Changing an antibody Fv against a bacterial glyoxalase/bleomycin resistance/extradiol dioxygenase family protein

The target is a glyoxalase/bleomycin resistance/extradiol dioxygenase family protein from bacteria.

Target sequence: MKLRPYLTYQGSCEAAIDLYKKAFNAELLTISRFEDLQNAELPDFMQRQILQATLRIGETVIRMCDCFGELNDPESERLSIAVECSTAEVEHAFAVLAEYGRVGIPLQKTGFSPCHGVVFDQFGVMWNFIASE

Starting antibody, heavy and light variable domains: VH: DVQLQESGPSLVKPSQTLSLTCSVTGDSVSSGSWSWIRKFPGNRLEYMGYVILKDLTRYNPSLKSRISITRDTSKNQYYLDLNSVTTEDTATYYCANLDYYYWGQGTLVTVSA VL: DIVLTQSPATLSVTPGNSVSLSCRASQSVVDFLHWYQQKSHESPRLLIKYVSESVSGIPSRFSGSGSGTDFTLSINSVETEDFGMYFCQQVSQFPFTFGGGTKLEIK

Here is the predicted structure of the unmutated complex.
Amino acid sequence: MKLRPYLTYQGSCEAAIDLYKKAFNAELLTISRFEDLQNAELPDFMQRQILQATLRIGETVIRMCDCFGELNDPESERLSIAVECSTAEVEHAFAVLAEYGRVGIPLQKTGFSPCHGVVFDQFGVMWNFIASE
Amino acid sequence: DVQLQESGPSLVKPSQTLSLTCSVTGDSVSSGSWSWIRKFPGNRLEYMGYVILKDLTRYNPSLKSRISITRDTSKNQYYLDLNSVTTEDTATYYCANLDYYYWGQGTLVTVSA
Amino acid sequence: DIVLTQSPATLSVTPGNSVSLSCRASQSVVDFLHWYQQKSHESPRLLIKYVSESVSGIPSRFSGSGSGTDFTLSINSVETEDFGMYFCQQVSQFPFTFGGGTKLEIK
Repeated sequence: MKLRPYLTYQGSCEAAIDLYKKAFNAELLTISRFEDLQNAELPDFMQRQILQATLRIGETVIRMCDCFGELNDPESERLSIAVECSTAEVEHAFAVLAEYGRVGIPLQKTGFSPCHGVVFDQFGVMWNFIASE
Repeated sequence: DVQLQESGPSLVKPSQTLSLTCSVTGDSVSSGSWSWIRKFPGNRLEYMGYVILKDLTRYNPSLKSRISITRDTSKNQYYLDLNSVTTEDTATYYCANLDYYYWGQGTLVTVSA
Repeated sequence: DIVLTQSPATLSVTPGNSVSLSCRASQSVVDFLHWYQQKSHESPRLLIKYVSESVSGIPSRFSGSGSGTDFTLSINSVETEDFGMYFCQQVSQFPFTFGGGTKLEIK
């Protein structure tokens, strides 16, 4: 049994993949698009959108897709993705995600981490950075 | 060939509902994507919303509580309702299918007392 | 909302010369960007879709390039029928916003 984050975007999934490549040196493992379903009834703008993608970030794989309905409460704080890495990696990824995102907790030293911070990226995903060294 | 034509009032009073009809020939409104787009004085275009699939709608947040897009497959038409209009809603309104990138001719709607 | 900034606002050109129109996005739209032409009293006409893909019935003198946030529409050897307004549109993130337009006019 494995648990994997499954992130849903509203047409911007491919832009999110590019952002995470910059932030985390992520590796795109698989990608499929709605056009792969070969359903001519789907709108043209959906055809090239992401049906399913998998992205490797360090030792973790995440799943990503696009949806076309409204997302209620797009910045929920109930769930976040914890990123455990070096202080240098935290500082880099946090800065990249914060550029068009929203800082929840600025990077700071805590009793449990030399560099801890929280950011919502431009797509509403909450990232909790916890430097181990 | 797909053709789209807007119809409805050219003058609407403030606080009233603007209701427009798009009549479609050459394709069925039951499938594909059906949009409303408006052009303000000064050439600014605004994407208002769409209806797709089995009546899945999406609306520009700037219009969220005021806009409704519906369709009637038996008449092969789809509709725009914009509630509580103000003079700032004065624009040329287009219906469009963005699968084949066909636009209607546009209809100027003026909102004034 | 993703803001598309088109420049210049107005471009004056002598027929026969070539021009380039710029569209810049406030955040990446990858390659989900279209170009339209709108002449006076007409509806918009699709020129280029997904940055660089040709559209049936559009003269080959129209071409597009770019990616991410910076995009260009090129018109080789402008003809008199090319004068009018040009708009970019992104279809990456809803709402599918448009640029403010570039007016192409005779010099």

Everything below, structures and outcomes alike, is computed, and no binding has been measured in an assay. Residues are numbered sequentially along each chain.

Trial 1 starts from the antibody above, which is the first reference, and makes two changes: heavy S31K in CDR-H1 and light V91L in CDR-L3. The predicted change in binding is an increase, so this design becomes the reference. Heavy S31 only grazes target E41, and K31 settles on nothing in particular. Light V91 has no lasting contact, while L91 just reaches target F45. Elsewhere, light Y50 now rests against target D44, but heavy R58 loses its salt bridge with target E70. The larger L91 may add a little greasy contact near F45, though the contacts don't fully explain the gain, and the two changes can't be separated.

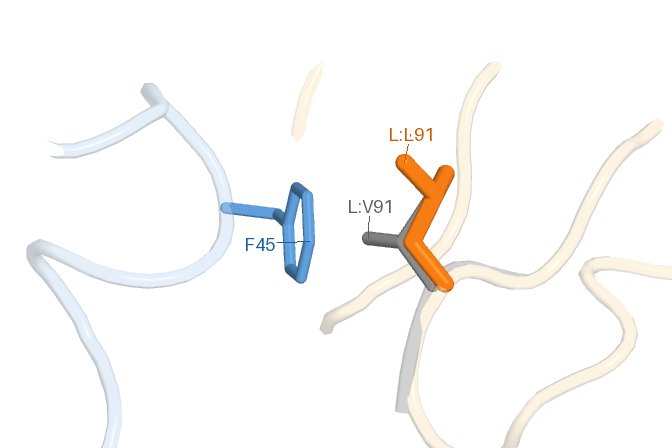
Light V91L, with target F45; the old side chain is gray, the new one orange and the target blue. In every panel, a dashed line is a polar contact in that particular model; some don't hold up in repeat predictions, and the text doesn't count them.

Trial 2 changes heavy Y101H in CDR-H3 and light L91I in CDR-L3. Together, heavy Y101H/light L91I is predicted to make binding weaker, and the reference stays. Heavy Y101 lies against target D44 and hydrogen-bonds to it; H101 has no lasting contact. Light I91 touches F45 as lightly as L91 did. Heavy Y50 gains contact with target M46, and light Y50 gains a hydrogen bond to the backbone of F45, yet neither rescues the design. Losing the contact with D44 is one plausible reason, but the light-chain change may also contribute.

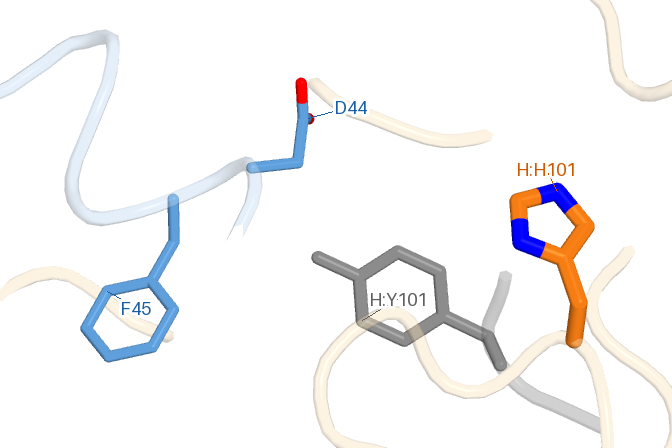
Heavy Y101H, with target D44 and F45.

Trial 3 changes heavy S33G in CDR-H1 and heavy L56P in CDR-H2. Incorporating heavy S33G/L56P is predicted to reduce affinity by a large margin, so the reference is kept. S33 sits against target P43, and G33 hardly reaches it. L56 covers target F68 and G69, whereas P56 only brushes G69. Heavy Y50 also leaves F45, and heavy Y101 loses D44. Heavy R58 regains its salt bridge with E70, and heavy K31 and L98 find new neighbors in E41 and P43, but this isn't enough. A likely reason is that both new side chains are smaller and cover less of the target.

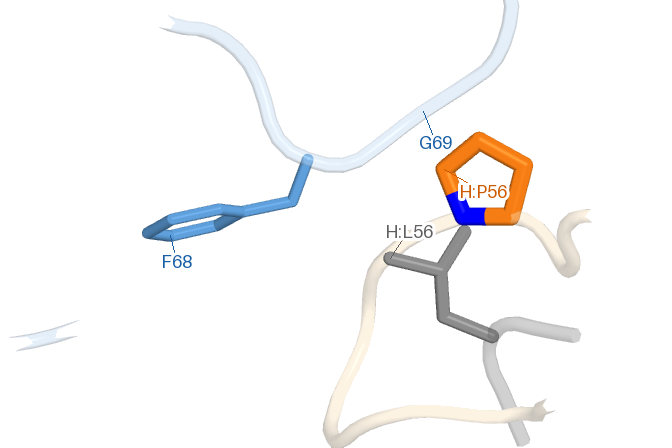
Heavy L56P, with target F68 and G69.

Trial 4 makes four changes: heavy Y50F in CDR-H2, heavy L98R in CDR-H3, light F32D in CDR-L1 and light E53W in CDR-L2. The predicted change in binding is a large decrease, and the reference stands. In the reference, heavy Y50 and L98 both rest against target F45, light F32 covers target R48, and light E53 forms a salt bridge with R48. The model of the changed complex is too uncertain to say what replaces these contacts. Charge offers one possible reason: E53W removes the negative partner of R48, and L98R puts a charge where a greasy side chain met F45. Which change does the most harm is unknown.

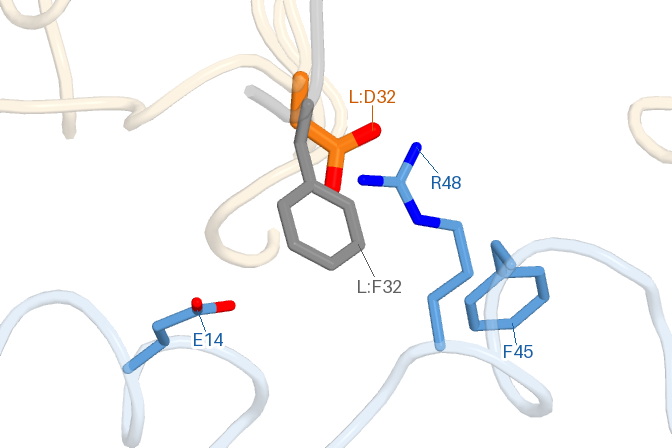
Light F32D, with target E14, F45 and R48.

Trial 5 changes heavy L53Y in CDR-H2 and light F32L in CDR-L1. Heavy L53Y/light F32L is predicted to make binding weaker, and the reference stays. Heavy L53 touches target E41, L42 and F68; Y53 keeps the first two and loses F68. Light L32 still lies against R48, as F32 did. Heavy L56 drops away from F68 and G69. Two new salt bridges appear, light D31 with R48 and light K49 with D44, so a design can gain charge pairs and still be ranked lower. The lost cover over F68 is a possible reason.

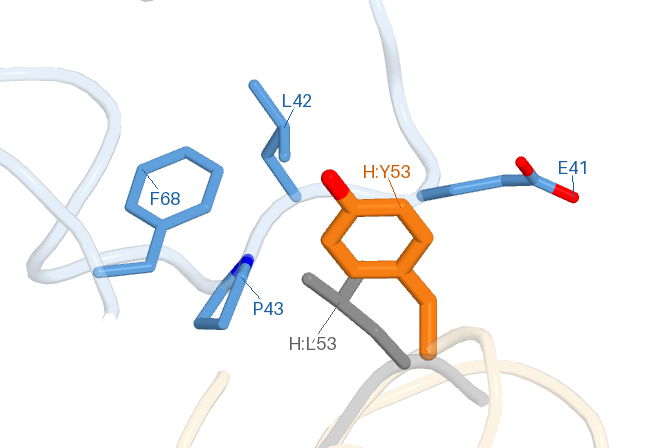
Heavy L53Y, with target E41, L42, P43 and F68.

Trial 6 changes light V30N in CDR-L1 and light E53Y in CDR-L2. Incorporating light V30N/E53Y is predicted to reduce affinity greatly, and the reference is unchanged. V30 is a small greasy residue lying against target E14 and A15, and E53 holds R48 through a salt bridge. The new complex isn't modelled with enough confidence to read its contacts. Since tyrosine carries no negative charge, Y53 can't replace the salt bridge, which probably counts against the pair; the share due to N30 can't be told.

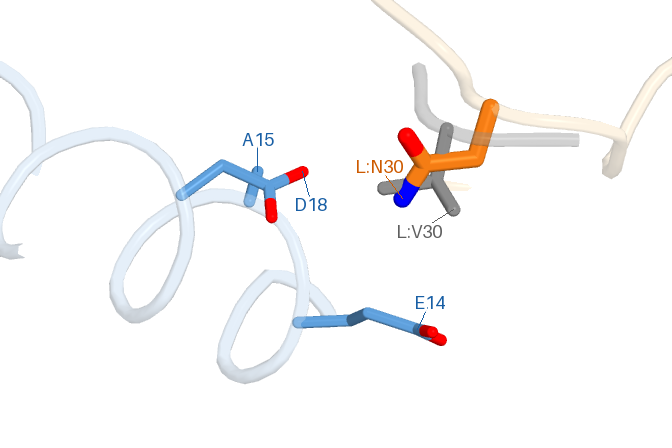
Light V30N, with target E14, A15 and D18.

Trial 7 makes four heavy-chain changes: L53N, L56F and R58N in CDR-H2, and L98I in CDR-H3. The predicted change in binding is a large decrease, so the reference remains. N53 keeps E41 but loses L42 and F68. F56 holds the same neighbors as L56, F68 and G69. R58 hydrogen-bonds to target Q10 and lies against Q10 and G69, while N58 merely skims F68. I98 keeps F45 and adds P43. Heavy Y101 also loses D44. The shorter, polar N53 and N58 reach less of the target, which probably matters more than the changes at 56 and 98, where contacts survive.

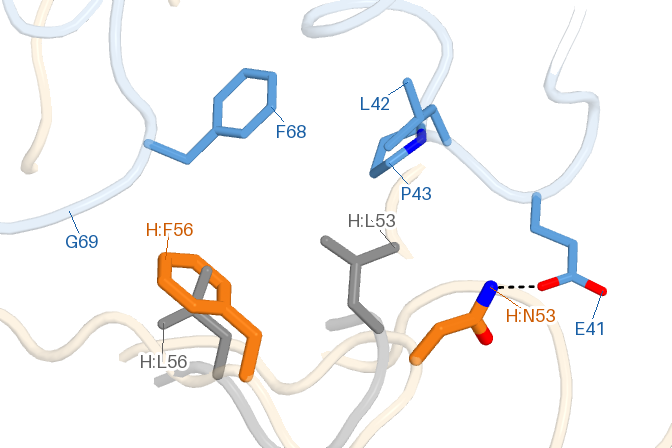
Heavy L53N and L56F, with target E41, L42, P43, F68 and G69.

Trial 8 changes heavy Y101K in CDR-H3, light Q27Y and V30Y in CDR-L1, and light Y50R in CDR-L2. All four together are predicted to make binding much weaker, and the reference stays. K101 makes no lasting contact in place of Y101's hold on D44. Y27 loses the hydrogen bond that Q27 makes to target Q122. Y30 leaves E14 and A15 for D18, where it gains a hydrogen bond. Light R50 gives up the hydrogen bond to D44 and sits near R48. The whole antibody shifts on the target, and light E53 loses its salt bridge. Repulsion between two positive arginines is a reasonable suspect, though not an isolated one.

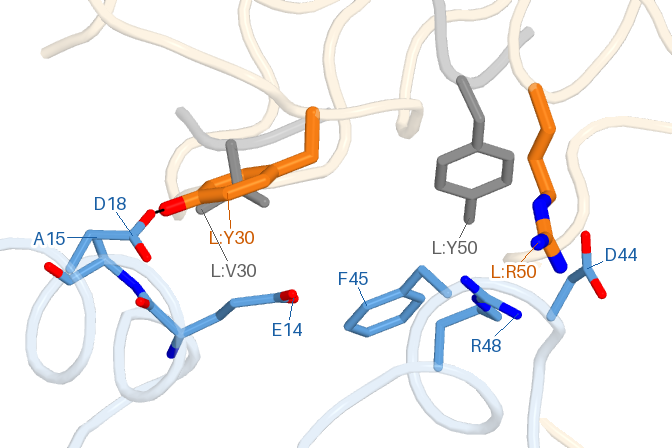
Light V30Y and Y50R, with target E14, A15, D18, D44, F45 and R48.

Trial 9 changes heavy K54G in CDR-H2, heavy Y100G in CDR-H3, light D31T in CDR-L1 and light L91V in CDR-L3. Incorporating this set is predicted to reduce affinity by a large margin, and the reference is kept. Heavy 54, heavy 100 and light 31 have no lasting contact before or after, and V91 gives up only L91's slight touch on F45. The differences lie elsewhere: heavy I52 moves from P43 to F68, heavy Y101 leaves D44, and light Y50 loses its hydrogen bond to D44, while heavy R58 regains E70. The contacts at the changed positions don't explain so large a drop.

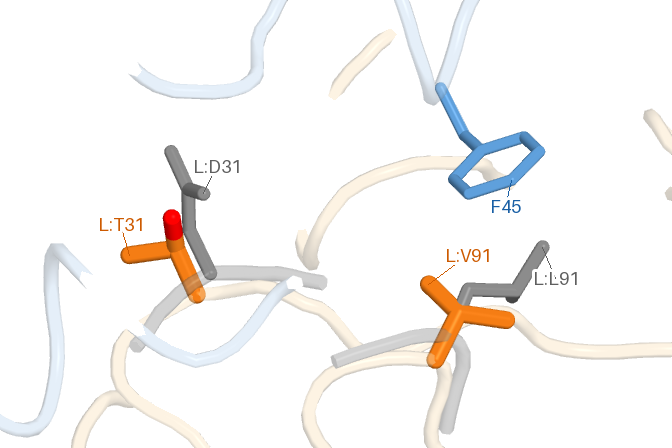
Light L91V and D31T, with target F45.

Trial 10 changes heavy I52V and L53F in CDR-H2, heavy Y101G in CDR-H3 and light S92N in CDR-L3. The predicted change in binding is an increase, and this design becomes the reference. V52 keeps I52's neighbors, P43 and M46, and F53 keeps E41, L42 and F68. G101 loses D44 altogether, so that contact is evidently dispensable here. N92 settles against target S12, where S92 only skimmed the surface. Heavy K31 now meets E41, heavy G32 forms a backbone hydrogen bond with it, and heavy Y50 reaches M46, while heavy L56 leaves F68 and G69. The larger N92 may help by filling more space, but no single change can take the credit.

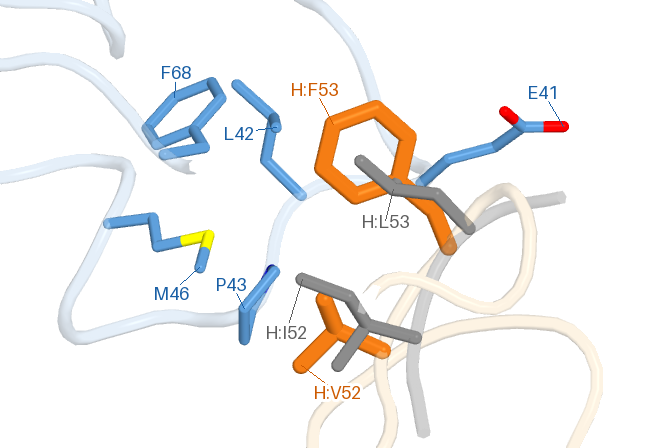
Heavy L53F and I52V, with target E41, L42, P43, M46 and F68.

Trial 11 changes heavy K31H and G32A in CDR-H1, heavy V52I in CDR-H2 and light S28T in CDR-L1. Together they are predicted to make binding weaker, and the reference stays. H31 and A32 only skim E41, so K31's contact and G32's backbone hydrogen bond are both lost. I52 keeps P43 and M46. T28 lies more firmly against target A15 than S28 does, and light F32 and L91 gain contact with Q49 and F45. The weaker hold on E41 is a likely reason, since lysine's positive charge suits an acidic neighbor.

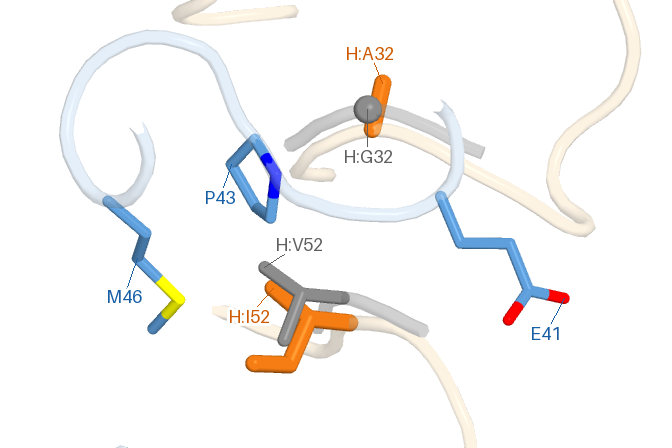
Heavy V52I and G32A, with target E41, P43 and M46.

Trial 12 changes light S28D and F32W, both in CDR-L1. Incorporating light S28D/F32W is predicted to boost affinity, and this design becomes the reference. F32 lies against R48; W32 keeps R48, adds F45 and Q49, and hydrogen-bonds to E14. D28 rests against target D18, a neighbor of like charge that would not be expected to help. Heavy K31 and G32 lose E41, and heavy R58 no longer lies against Q10. The larger aromatic W32 probably accounts for much of the new contact, but the changes were not tried apart.

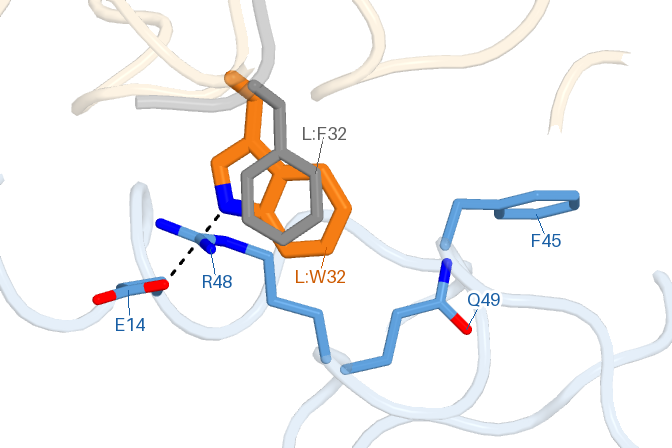
Light F32W, with target E14, F45, R48 and Q49.

Trial 13 changes heavy V52L and R58Q, both in CDR-H2. The predicted change in binding is a large decrease, and the reference remains. L52 keeps M46 but loses P43. R58 hydrogen-bonds to the backbone of Q10 and forms a salt bridge with E70; Q58 only skims Q10. Heavy S33 loses F45, light S26 loses its backbone hydrogen bond to target Y100, and light D28 leaves D18. Glutamine is uncharged and can't pair with E70, which is a likely part of the loss.

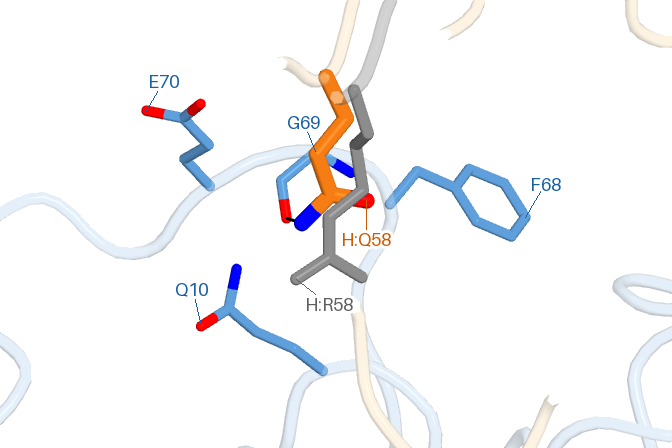
Heavy R58Q, with target Q10, F68, G69 and E70.

Trial 14 changes heavy Y50T, F53I and R58L in CDR-H2, and light V30D in CDR-L1. This set is predicted to make binding much weaker, and the reference stays. Heavy Y50 rests against F45 and M46, F53 against E41, and light V30 against E14 and A15, while heavy R58 holds Q10 and E70. The model is too unsure of the new complex to show what becomes of them. Charge again suggests a reason: L58 can't pair with E70, and D30 brings a negative charge close to E14.

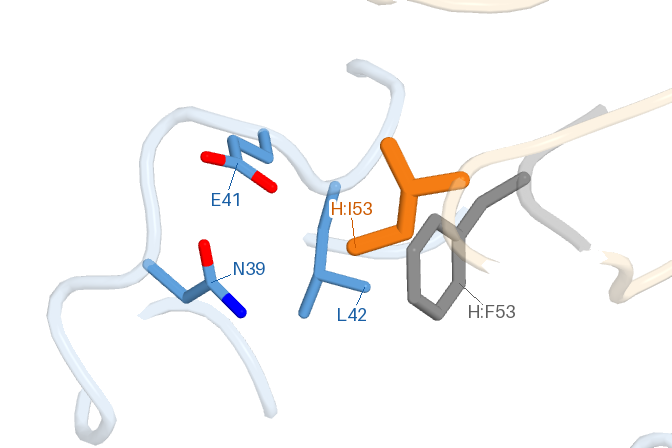
Heavy F53I, with target N39, E41 and L42.

Trial 15 changes heavy V52I in CDR-H2, heavy D99I in CDR-H3, light Q27L in CDR-L1 and light N92S in CDR-L3. Incorporating these is predicted to reduce affinity by a large margin, and the reference is kept. I52 keeps M46 but loses P43. D99 hydrogen-bonds to the backbone of D44; I99 can't, though it still touches D44 and reaches F45. L27 stays near target Y100 and Q122 without Q27's hydrogen bond to Q122. S92 only skims the surface where N92 sat against S12. Swapping polar side chains for greasy ones at 99 and 27 probably costs those hydrogen bonds.

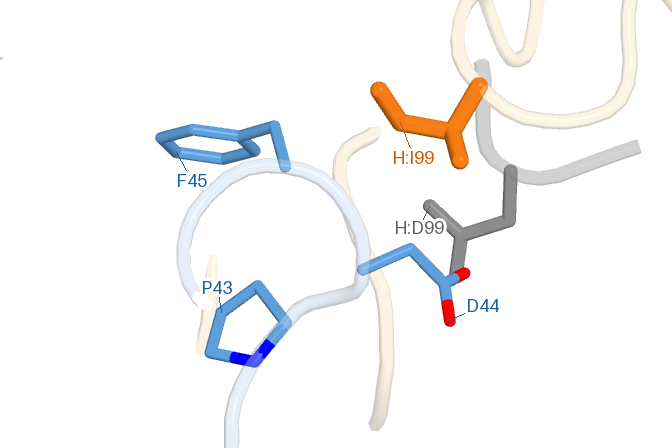
Heavy D99I, with target P43, D44 and F45.

The best design overall is the one from trial 12, predicted to bind far better than the starting antibody.

Final design: VH: DVQLQESGPSLVKPSQTLSLTCSVTGDSVSKGSWSWIRKFPGNRLEYMGYVVFKDLTRYNPSLKSRISITRDTSKNQYYLDLNSVTTEDTATYYCANLDYGYWGQGTLVTVSA VL: DIVLTQSPATLSVTPGNSVSLSCRASQDVVDWLHWYQQKSHESPRLLIKYVSESVSGIPSRFSGSGSGTDFTLSINSVETEDFGMYFCQQLNQFPFTFGGGTKLEIK

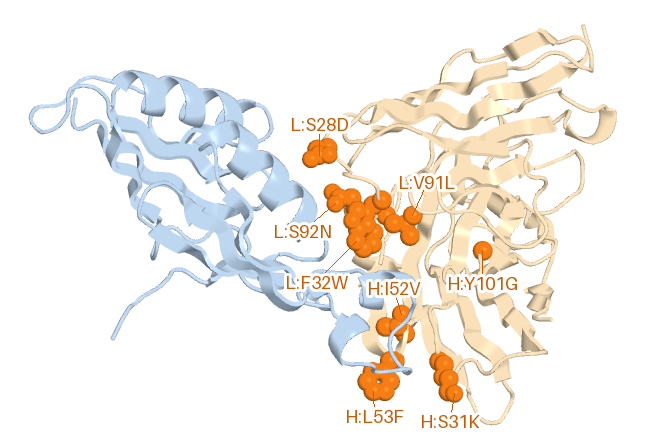
The whole final complex, with the target pale blue, the antibody pale orange and the side chains that differ from the start shown as orange spheres.

What does this target want from a binder? The predictions favor a heavy chain that covers P43, F45 and M46 and keeps a few polar anchors. Heavy Y50 and S33 supply cover, and every set that replaced either is ranked far lower. At heavy 52, valine is in the best design; isoleucine also served in earlier references, while leucine came with a large loss. At heavy 53, phenylalanine is favored over the tyrosine, asparagine and isoleucine tried. Heavy R58 should stay positive to meet E70, and heavy D99 should stay able to hydrogen-bond to the backbone of D44. Heavy 101 needs no large side chain, since glycine is in the best design.

On the light chain, the predictions favor a large aromatic at 32, with tryptophan ahead of phenylalanine, and a small greasy valine at 30, beside E14 and A15. E53 should keep its negative charge for R48, Y50 its hydrogen bond to D44, and Q27 its hydrogen bond to Q122. Leucine at 91 and asparagine at 92 belong to the best design, though their own effects are small or unproven. D28 does too, despite the acidic D18 beside it, so its value remains in doubt.

What to avoid is a positive charge at light 50, next to R48, the loss of charge at heavy 58 or light 53, and trimming the side chains that cover P43 and F45. Nearly all of this comes from changes made together, so each lesson is a lead to test one change at a time.